# Tuning an antibody against a DUF2794 protein

The target was a DUF2794 domain-containing protein from Alphaproteobacteria. Its site spanned helices, strands and loops, mixing hydrophobic and charged side chains.

Target sequence: MKKLKLIINNDKRNFTKNTFFVKKEMQTILNLYAKMVSSGQWKDYGLSIGPKEVSFDFYQRSSDKPVYKILKNFSPKHDNEKFLLKDKNGFIIERSSNLNLLIKKRNWLKLKTVG

Starting antibody Fv: VH: EVQLVESGGGLVQPGGSLRLSCAASGFDVEFFSMNWVRQAPGKGLEWVGEITPIVKGSTTHYAESVKGRFTISRDDSKNSLYLQMNSLKTEDTAVYYCARIPTGRGGPGGMNLPQAPWGQGTTVTVSS VL: DIVMTQTPLSLSVTPGQPASISCKSSQSVLYGNRHTYLNWVLQKPGQSPQRLIYEVSNRSSGVPDRFSGSGSGTDFTLKISRVEAEDVGVYYCMQSYDNPTFGQGTKLEIK

Co-folded model of the target and the binder:
Amino acid sequence: MKKLKLIINNDKRNFTKNTFFVKKEMQTILNLYAKMVSSGQWKDYGLSIGPKEVSFDFYQRSSDKPVYKILKNFSPKHDNEKFLLKDKNGFIIERSSNLNLLIKKRNWLKLKTVG
Amino acid sequence: EVQLVESGGGLVQPGGSLRLSCAASGFDVEFFSMNWVRQAPGKGLEWVGEITPIVKGSTTHYAESVKGRFTISRDDSKNSLYLQMNSLKTEDTAVYYCARIPTGRGGPGGMNLPQAPWGQGTTVTVSS
Amino acid sequence: DIVMTQTPLSLSVTPGQPASISCKSSQSVLYGNRHTYLNWVLQKPGQSPQRLIYEVSNRSSGVPDRFSGSGSGTDFTLKISRVEAEDVGVYYCMQSYDNPTFGQGTKLEIK
Repeated sequence: MKKLKLIINNDKRNFTKNTFFVKKEMQTILNLYAKMVSSGQWKDYGLSIGPKEVSFDFYQRSSDKPVYKILKNFSPKHDNEKFLLKDKNGFIIERSSNLNLLIKKRNWLKLKTVG
Repeated sequence: EVQLVESGGGLVQPGGSLRLSCAASGFDVEFFSMNWVRQAPGKGLEWVGEITPIVKGSTTHYAESVKGRFTISRDDSKNSLYLQMNSLKTEDTAVYYCARIPTGRGGPGGMNLPQAPWGQGTTVTVSS
Repeated sequence: DIVMTQTPLSLSVTPGQPASISCKSSQSVLYGNRHTYLNWVLQKPGQSPQRLIYEVSNRSSGVPDRFSGSGSGTDFTLKISRVEAEDVGVYYCMQSYDNPTFGQGTKLEIK
């Protein structure tokens, strides 16, 4: 039996499956990031938080806009839009209900770099 | 809930050693830059050191005032950080906090997350 | 290390009145032309520090919109449009571009 009082403001500040990436999703995405850094194709990443989604933003150069985003959508219109891959122009280039499938749909080591 | 809890503070003589712990819950420390920051009585905040995320190599970095005497480590299986303090001096007397603070070298992970946790602090007193 | 210079070091403000704190860094804190590692941290009496503002102007979750950050280059400002009693404490600017460093702190009191 818990001896601590439940704090009401925890509901506004919680990181749940509905508001952020879970540990396995974080590992999956950061493993991709590590491979792309090792190959020299990516330099850095960022995290973006919106009201209905969270994303990893990937950069080839630290001064450039993101070359790709992997986005988790908490209120998708369709189940296959739970995870999205977007390019630098915001165009959806992959979608899936499964993050591993989203990532495996592309041959990441064949991606071209600018410069 | 996102939380950091420090422990291991106490009274120690100059030249002594002490090990501080920081237990994290609600997030996994291996993915973020984690930092130790201290506050001497009546003084401002002073950064002590950092351990970078596992994807950045888990490198450690220290303030010049503690370099060679303090060692940061992380145990990912216990979701915890440690600060081993050796050769303690009276000027090391402070409240010690752990905090998730993004840095240029650790990357921006955690910067725009809703929570930016600091622990409650643990007090270290170095006195003869 | 990057030196952060805060002014003023002390403020005494009538409730409902504005407050402004200036912070100057000894060098740029813009990393990779994308992220400005400039933060504002509040330590209320008897409490741990808490982040108010990240990346110059973005409010952390739960921070009222009467707090605003601004600045560029090496000059940054925290403004409180209408000070309330709960705003008392010590305000630090902090950079984490490199080894994190803090300003000396600005103690805000209600008069």

Numbering ran sequentially along each chain, without an antibody numbering scheme. All structures and binding changes were computed, not measured in the lab. Each candidate was built on and compared with the parent sequence, the best design up to that point.

## 1. VH N112->Q

VH N112, in CDR-H3, hydrogen-bonded to the target's L47 backbone and rested against S48. Following the replacement, predicted binding was essentially unaltered, so the parent sequence stayed. Glutamine lost the S48 contact but kept the bond, suggesting either amide could serve.

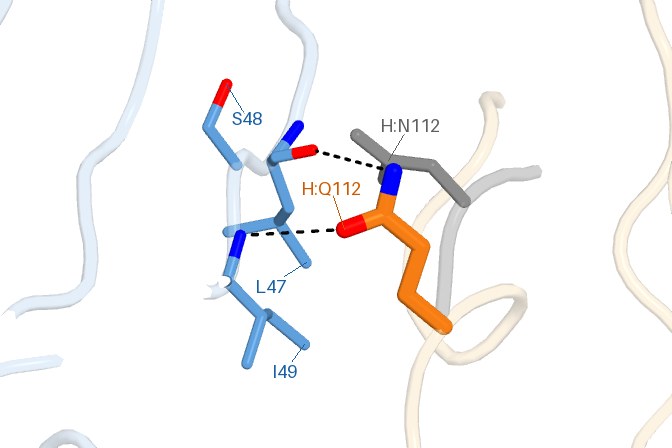
VH N112->Q, with the old side chain gray, the new one orange and target L47, S48 and I49 blue. Only one of the repeated predictions is pictured each time, with dashes for its possible hydrogen bonds; a bond that most other predictions lack is treated as absent in the text.

## 2. VH D28->A and VH P108->R

VH D28 (CDR-H1) formed a salt bridge with target K23, and VH P108 (CDR-H3) lay against target Y45. Predicted affinity turned out lower, and the pair was dropped. No reliable complex emerged, so the lost charge and added bulk were only possible causes.

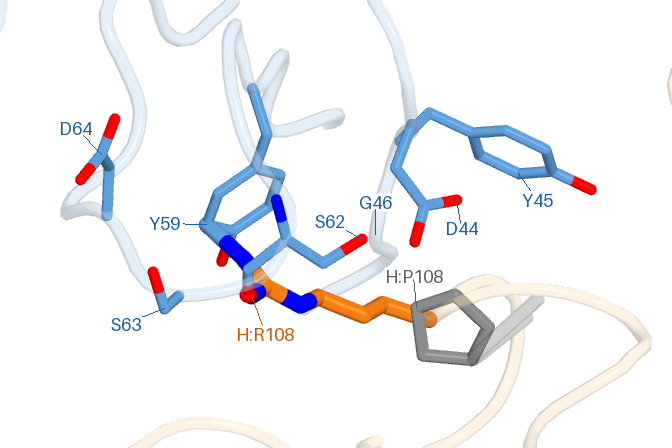
VH P108->R near target D44, Y45 and Y59.

## 3. VH P108->G

Here only the proline against target Y45 changed. Once glycine was in place, the modelled interaction was strengthened, and this became the parent sequence. VH G108 made a backbone-to-backbone hydrogen bond with Y45, which VH V55 now also touched. Glycine's flexibility probably let the loop settle along the target strand.

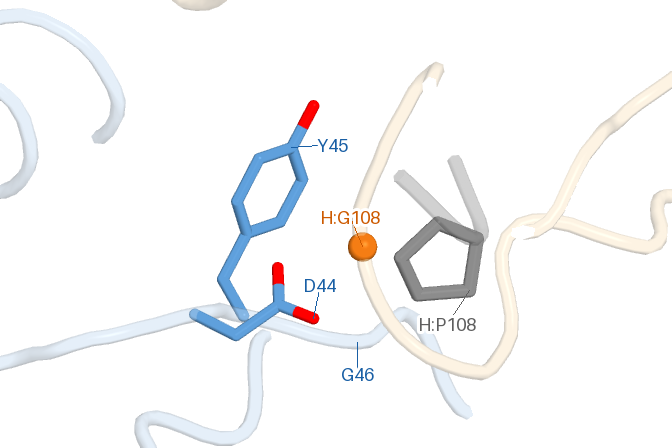
VH P108->G beside target D44, Y45 and G46.

## 4. VH G109->E and VH P114->F

In CDR-H3, VH G109 shared a backbone hydrogen bond with target Y45, and VH P114 contacted target I49. Following these replacements, predicted binding was sharply reduced, and neither was kept. Phenylalanine reached target F15, F20, L47 and I49, but glutamate lost the backbone bond, which may have mattered more.

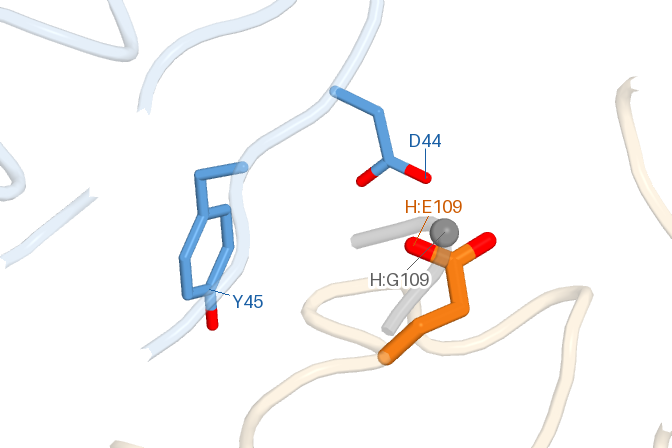
VH G109->E near target D44 and Y45, with the old binder overlaid on the new pose.

## 5. VH I54->K and VL Y97->L

Neither VH I54 (CDR-H2) nor VL Y97 (CDR-L3) touched the target consistently. Computed affinity came out higher, and both replacements entered the parent sequence. The antibody repositioned, but neither new residue made lasting contact, leaving the gain unexplained.

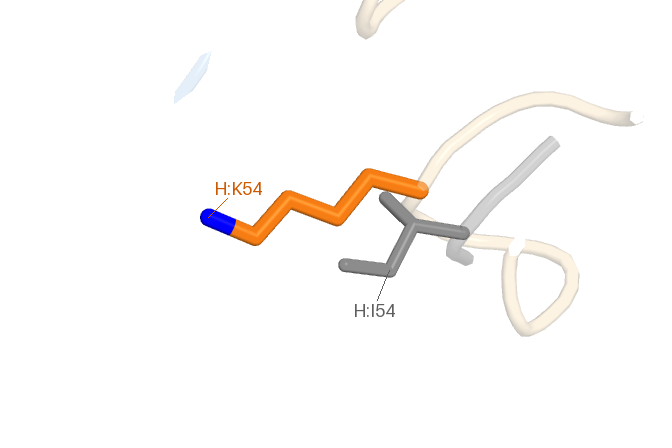
VH I54->K, with no target residue near enough to draw.

## 6. VH P114->I

VH P114 now only grazed target I49. With isoleucine there, the predicted interaction was preserved at about the same strength, and proline stayed. The new side chain met target F20 and L47, so extra hydrophobic contact here apparently added little.

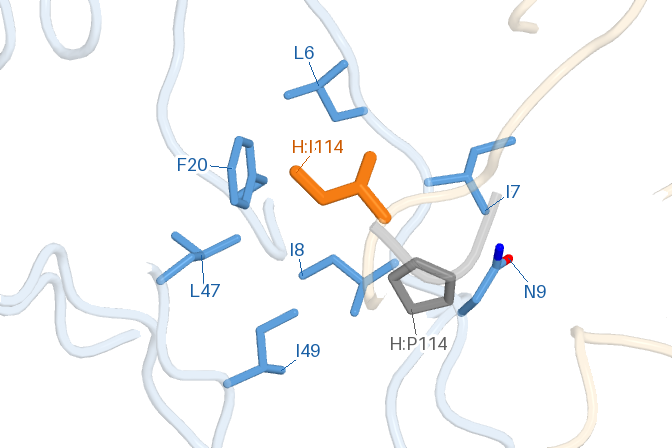
VH P114->I near target F20, L47 and I49.

## 7. VH V55->Y and VL R34->Y

VH V55 (CDR-H2) nestled against target L30, Y33 and Y45, while VL R34 (CDR-L1) hydrogen-bonded to the target's S62 backbone. Following the replacements, modelled binding was little altered, and neither was retained. VH Y55 kept valine's partners and hydrogen-bonded to Y45. VL Y34 lay across target K43 and Y59 and bonded to the Q60, R61 and S62 backbone. The cost of shedding water may have offset these bonds.

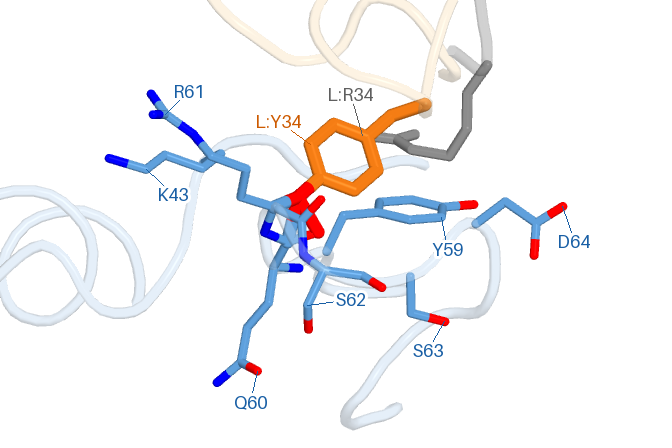
VL R34->Y beside target K43 and Y59 through D64.

## 8. VL R34->Y and VL S61->F

VL R34 held the target's S62 backbone, whereas VL S61 (CDR-L2) had no regular partner. Predicted affinity turned out roughly unchanged, and the parent sequence stood. Tyrosine again bonded to the target's Q60 and R61 backbone, and phenylalanine found target F15. VH V55 lost target Y33, perhaps cancelling those gains.

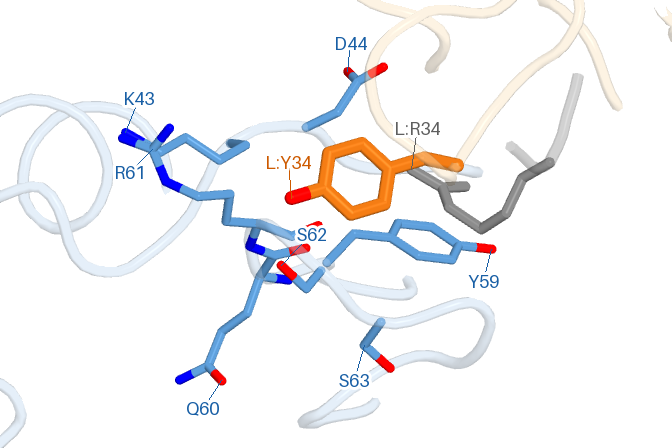
VL R34->Y near target K43, Y59, Q60 and R61.

## 9. VH Q115->Y and VL Y31->H

VH Q115 (CDR-H3) lacked a stable contact, and VL Y31 (CDR-L1) brushed target D44 and S62. Once both were replaced, the modelled interaction was undermined, and the pair was discarded. Neither newcomer engaged the target steadily. The smaller histidine may have given up a useful light contact, though its effect was not isolated.

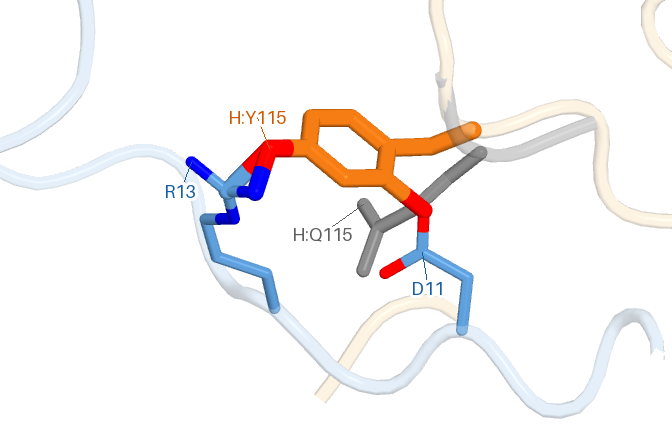
VH Q115->Y near target D11 and R13, with the old binder overlaid on the new pose.

## 10. VH V55->L and VL G32->L

VH V55 sat against target L30, Y33 and Y45, and VL G32 (CDR-L1) skimmed target S62 and S63. Following the replacements, predicted binding was greatly reduced, and both were dropped. No dependable structure resulted. Either leucine might have crowded the interface, or the VL loop might have needed glycine's flexibility.

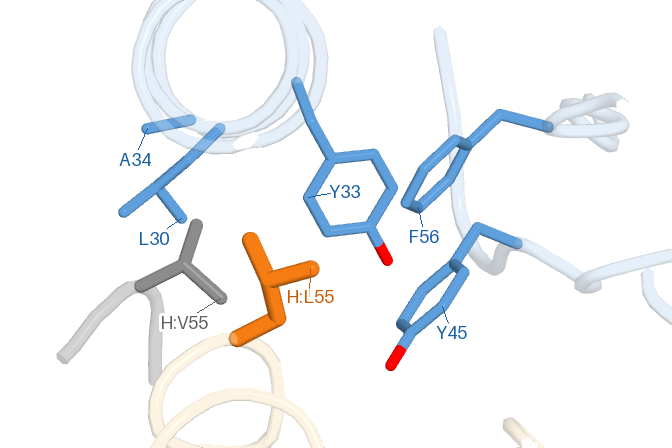
VH V55->L near target L30, Y33 and Y45.

## 11. VH L113->I and VH Q115->Y

In CDR-H3, VH L113 lightly touched target L47 and I49, while VH Q115 had no persistent partner. Computed affinity was about unchanged, so the parent sequence remained. Isoleucine sat more firmly on L47 and I49, and tyrosine reached target F15. VH M111 lost target L47, suggesting a trade of contacts.

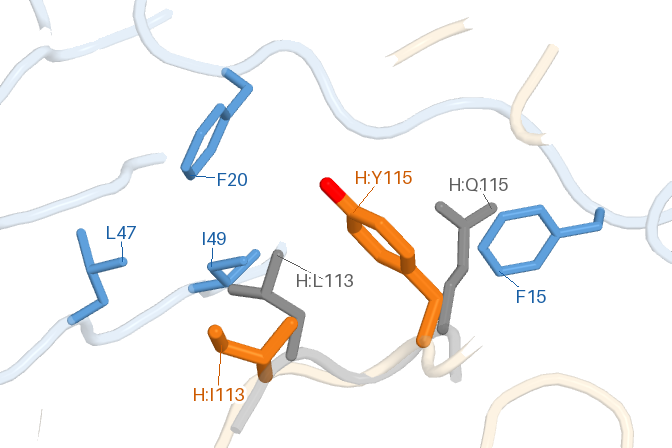
VH L113->I and VH Q115->Y near target F15, F20, L47 and I49, with the old binder overlaid on the new pose.

## 12. VH G104->P and VL L97->Y

Neither VH G104 (CDR-H3) nor VL L97, here returned to its starting tyrosine, made lasting target contact. Once these replacements were made, the predicted interaction was strengthened, giving a new parent sequence. Proline only grazed target D44, and tyrosine had no steady partner. Proline may have stiffened the loop helpfully, but the two effects could not be separated.

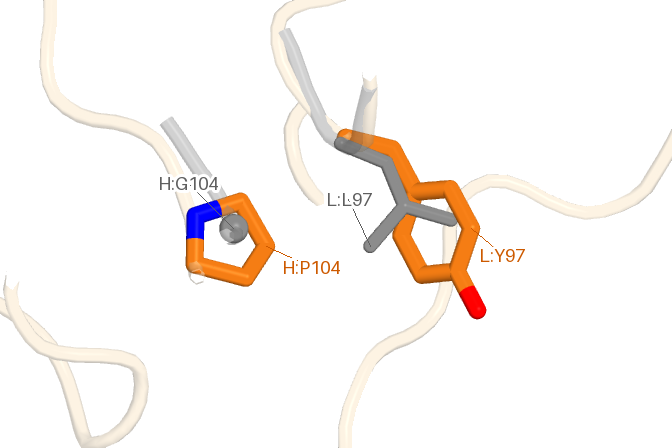
VH G104->P and VL L97->Y, with the old binder overlaid on the new pose and no target residue near enough to draw.

## 13. VH F27->V and VH V55->W

VH F27 (CDR-H1) had no consistent target contact, while VH V55 met target L30, Y33 and Y45. Predicted affinity turned out far lower, and neither replacement was kept. Tryptophan retained those partners, but neighbouring VH K56 lost its Y33 hydrogen bond, D44 salt bridge and Y45 contact. The large double ring plausibly displaced it.

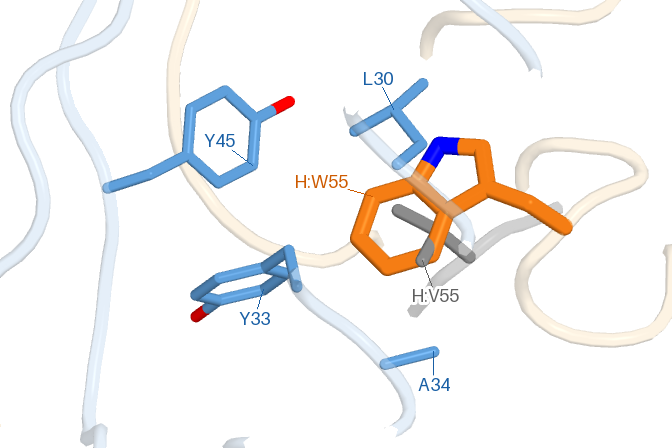
VH V55->W among target L30, Y33, A34 and Y45.

## 14. VH V55->W and VH R100->Y

The same valine, against target L30, Y33 and Y45, changed alongside VH R100 (CDR-H3), which lacked a steady partner. The modelled interaction was severely undermined, and the parent sequence stayed. VH K56 lost the same contacts again. That repetition pointed to tryptophan, although it was never tested alone.

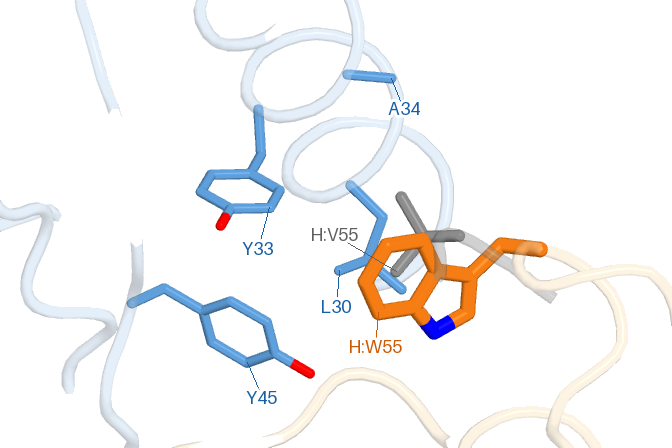
VH V55->W beside target L30, Y33, A34 and Y45.

## 15. VH V55->I and VH T103->S

VH V55 occupied the target's L30, Y33 and Y45 patch, and VH T103 (CDR-H3) made no sustained contact. Following the replacements, predicted binding was largely unaltered, and neither was adopted. Isoleucine, beta-branched like valine, seemed to fit similarly. VH K56 lost its Y33 bond but kept the D44 salt bridge.

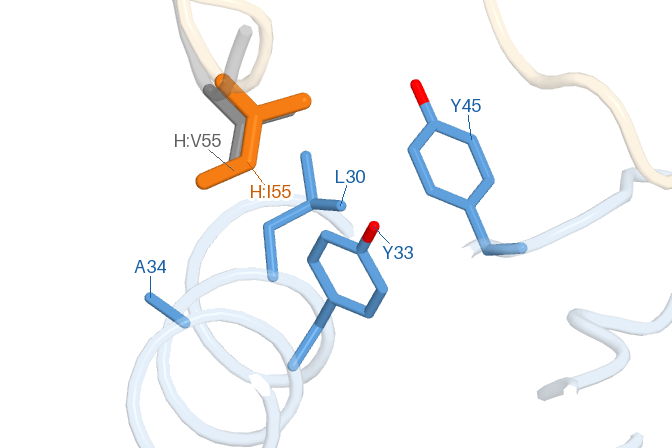
VH V55->I against target L30, Y33, A34 and Y45.

## 16. VL S60->N

VL S60 (CDR-L2) had no regular target partner. Computed affinity came out much lower, and serine stayed. Asparagine made no steady contact either, but the antibody moved. Despite gains elsewhere, VH G108 lost its bond to target D44, and VH M111 left target Y45 and L47, suggesting an indirect effect through CDR-H3.

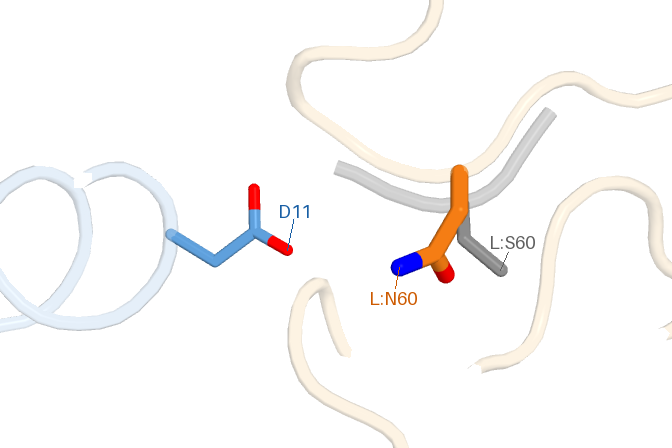
VL S60->N near target D11.

## What the predictions favored

Candidate 12 was the best overall, with far better predicted binding than the start. It carried VH I54->K, VH G104->P and VH P108->G.

Final sequence: VH: EVQLVESGGGLVQPGGSLRLSCAASGFDVEFFSMNWVRQAPGKGLEWVGEITPKVKGSTTHYAESVKGRFTISRDDSKNSLYLQMNSLKTEDTAVYYCARIPTPRGGGGGMNLPQAPWGQGTTVTVSS VL: DIVMTQTPLSLSVTPGQPASISCKSSQSVLYGNRHTYLNWVLQKPGQSPQRLIYEVSNRSSGVPDRFSGSGSGTDFTLKISRVEAEDVGVYYCMQSYDNPTFGQGTKLEIK

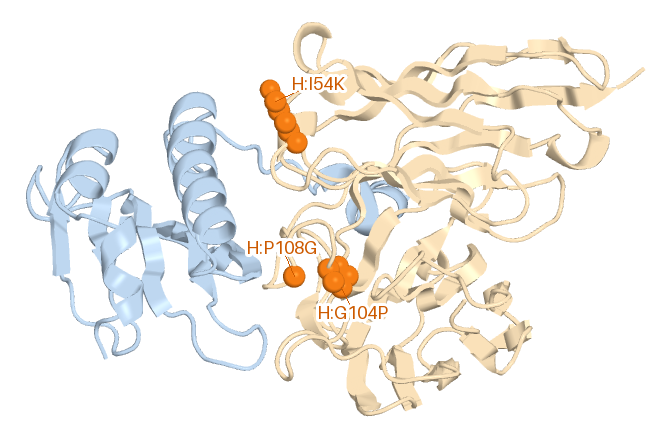
The final complex, with the target pale blue, the binder pale orange and side chains differing from the start as orange spheres.

The predictions favored a glycine-rich CDR-H3 along the target's strand. VH G106, G108, G109 and G110 supplied backbone hydrogen bonds across target D44, Y45 and L47, backed by hydrophobic VH M111 and L113.

Around that core, they favored aromatic VH F31 against the target's K23 to L30 helix, valine or similar at VH 55, and positively charged VH K56 facing target D44. VL Y31 also hydrogen-bonded to D44, while VL framework residues Q50, P64 and F67 covered target I7 and I8.

They argued against VL S60->N and, from paired replacements only, against tryptophan at VH 55 or large side chains at VH 108, VH 109 and VL 32. Extra contacts often brought no predicted benefit, and preserving the backbone bonds and the VH K56 salt bridge appeared to matter more.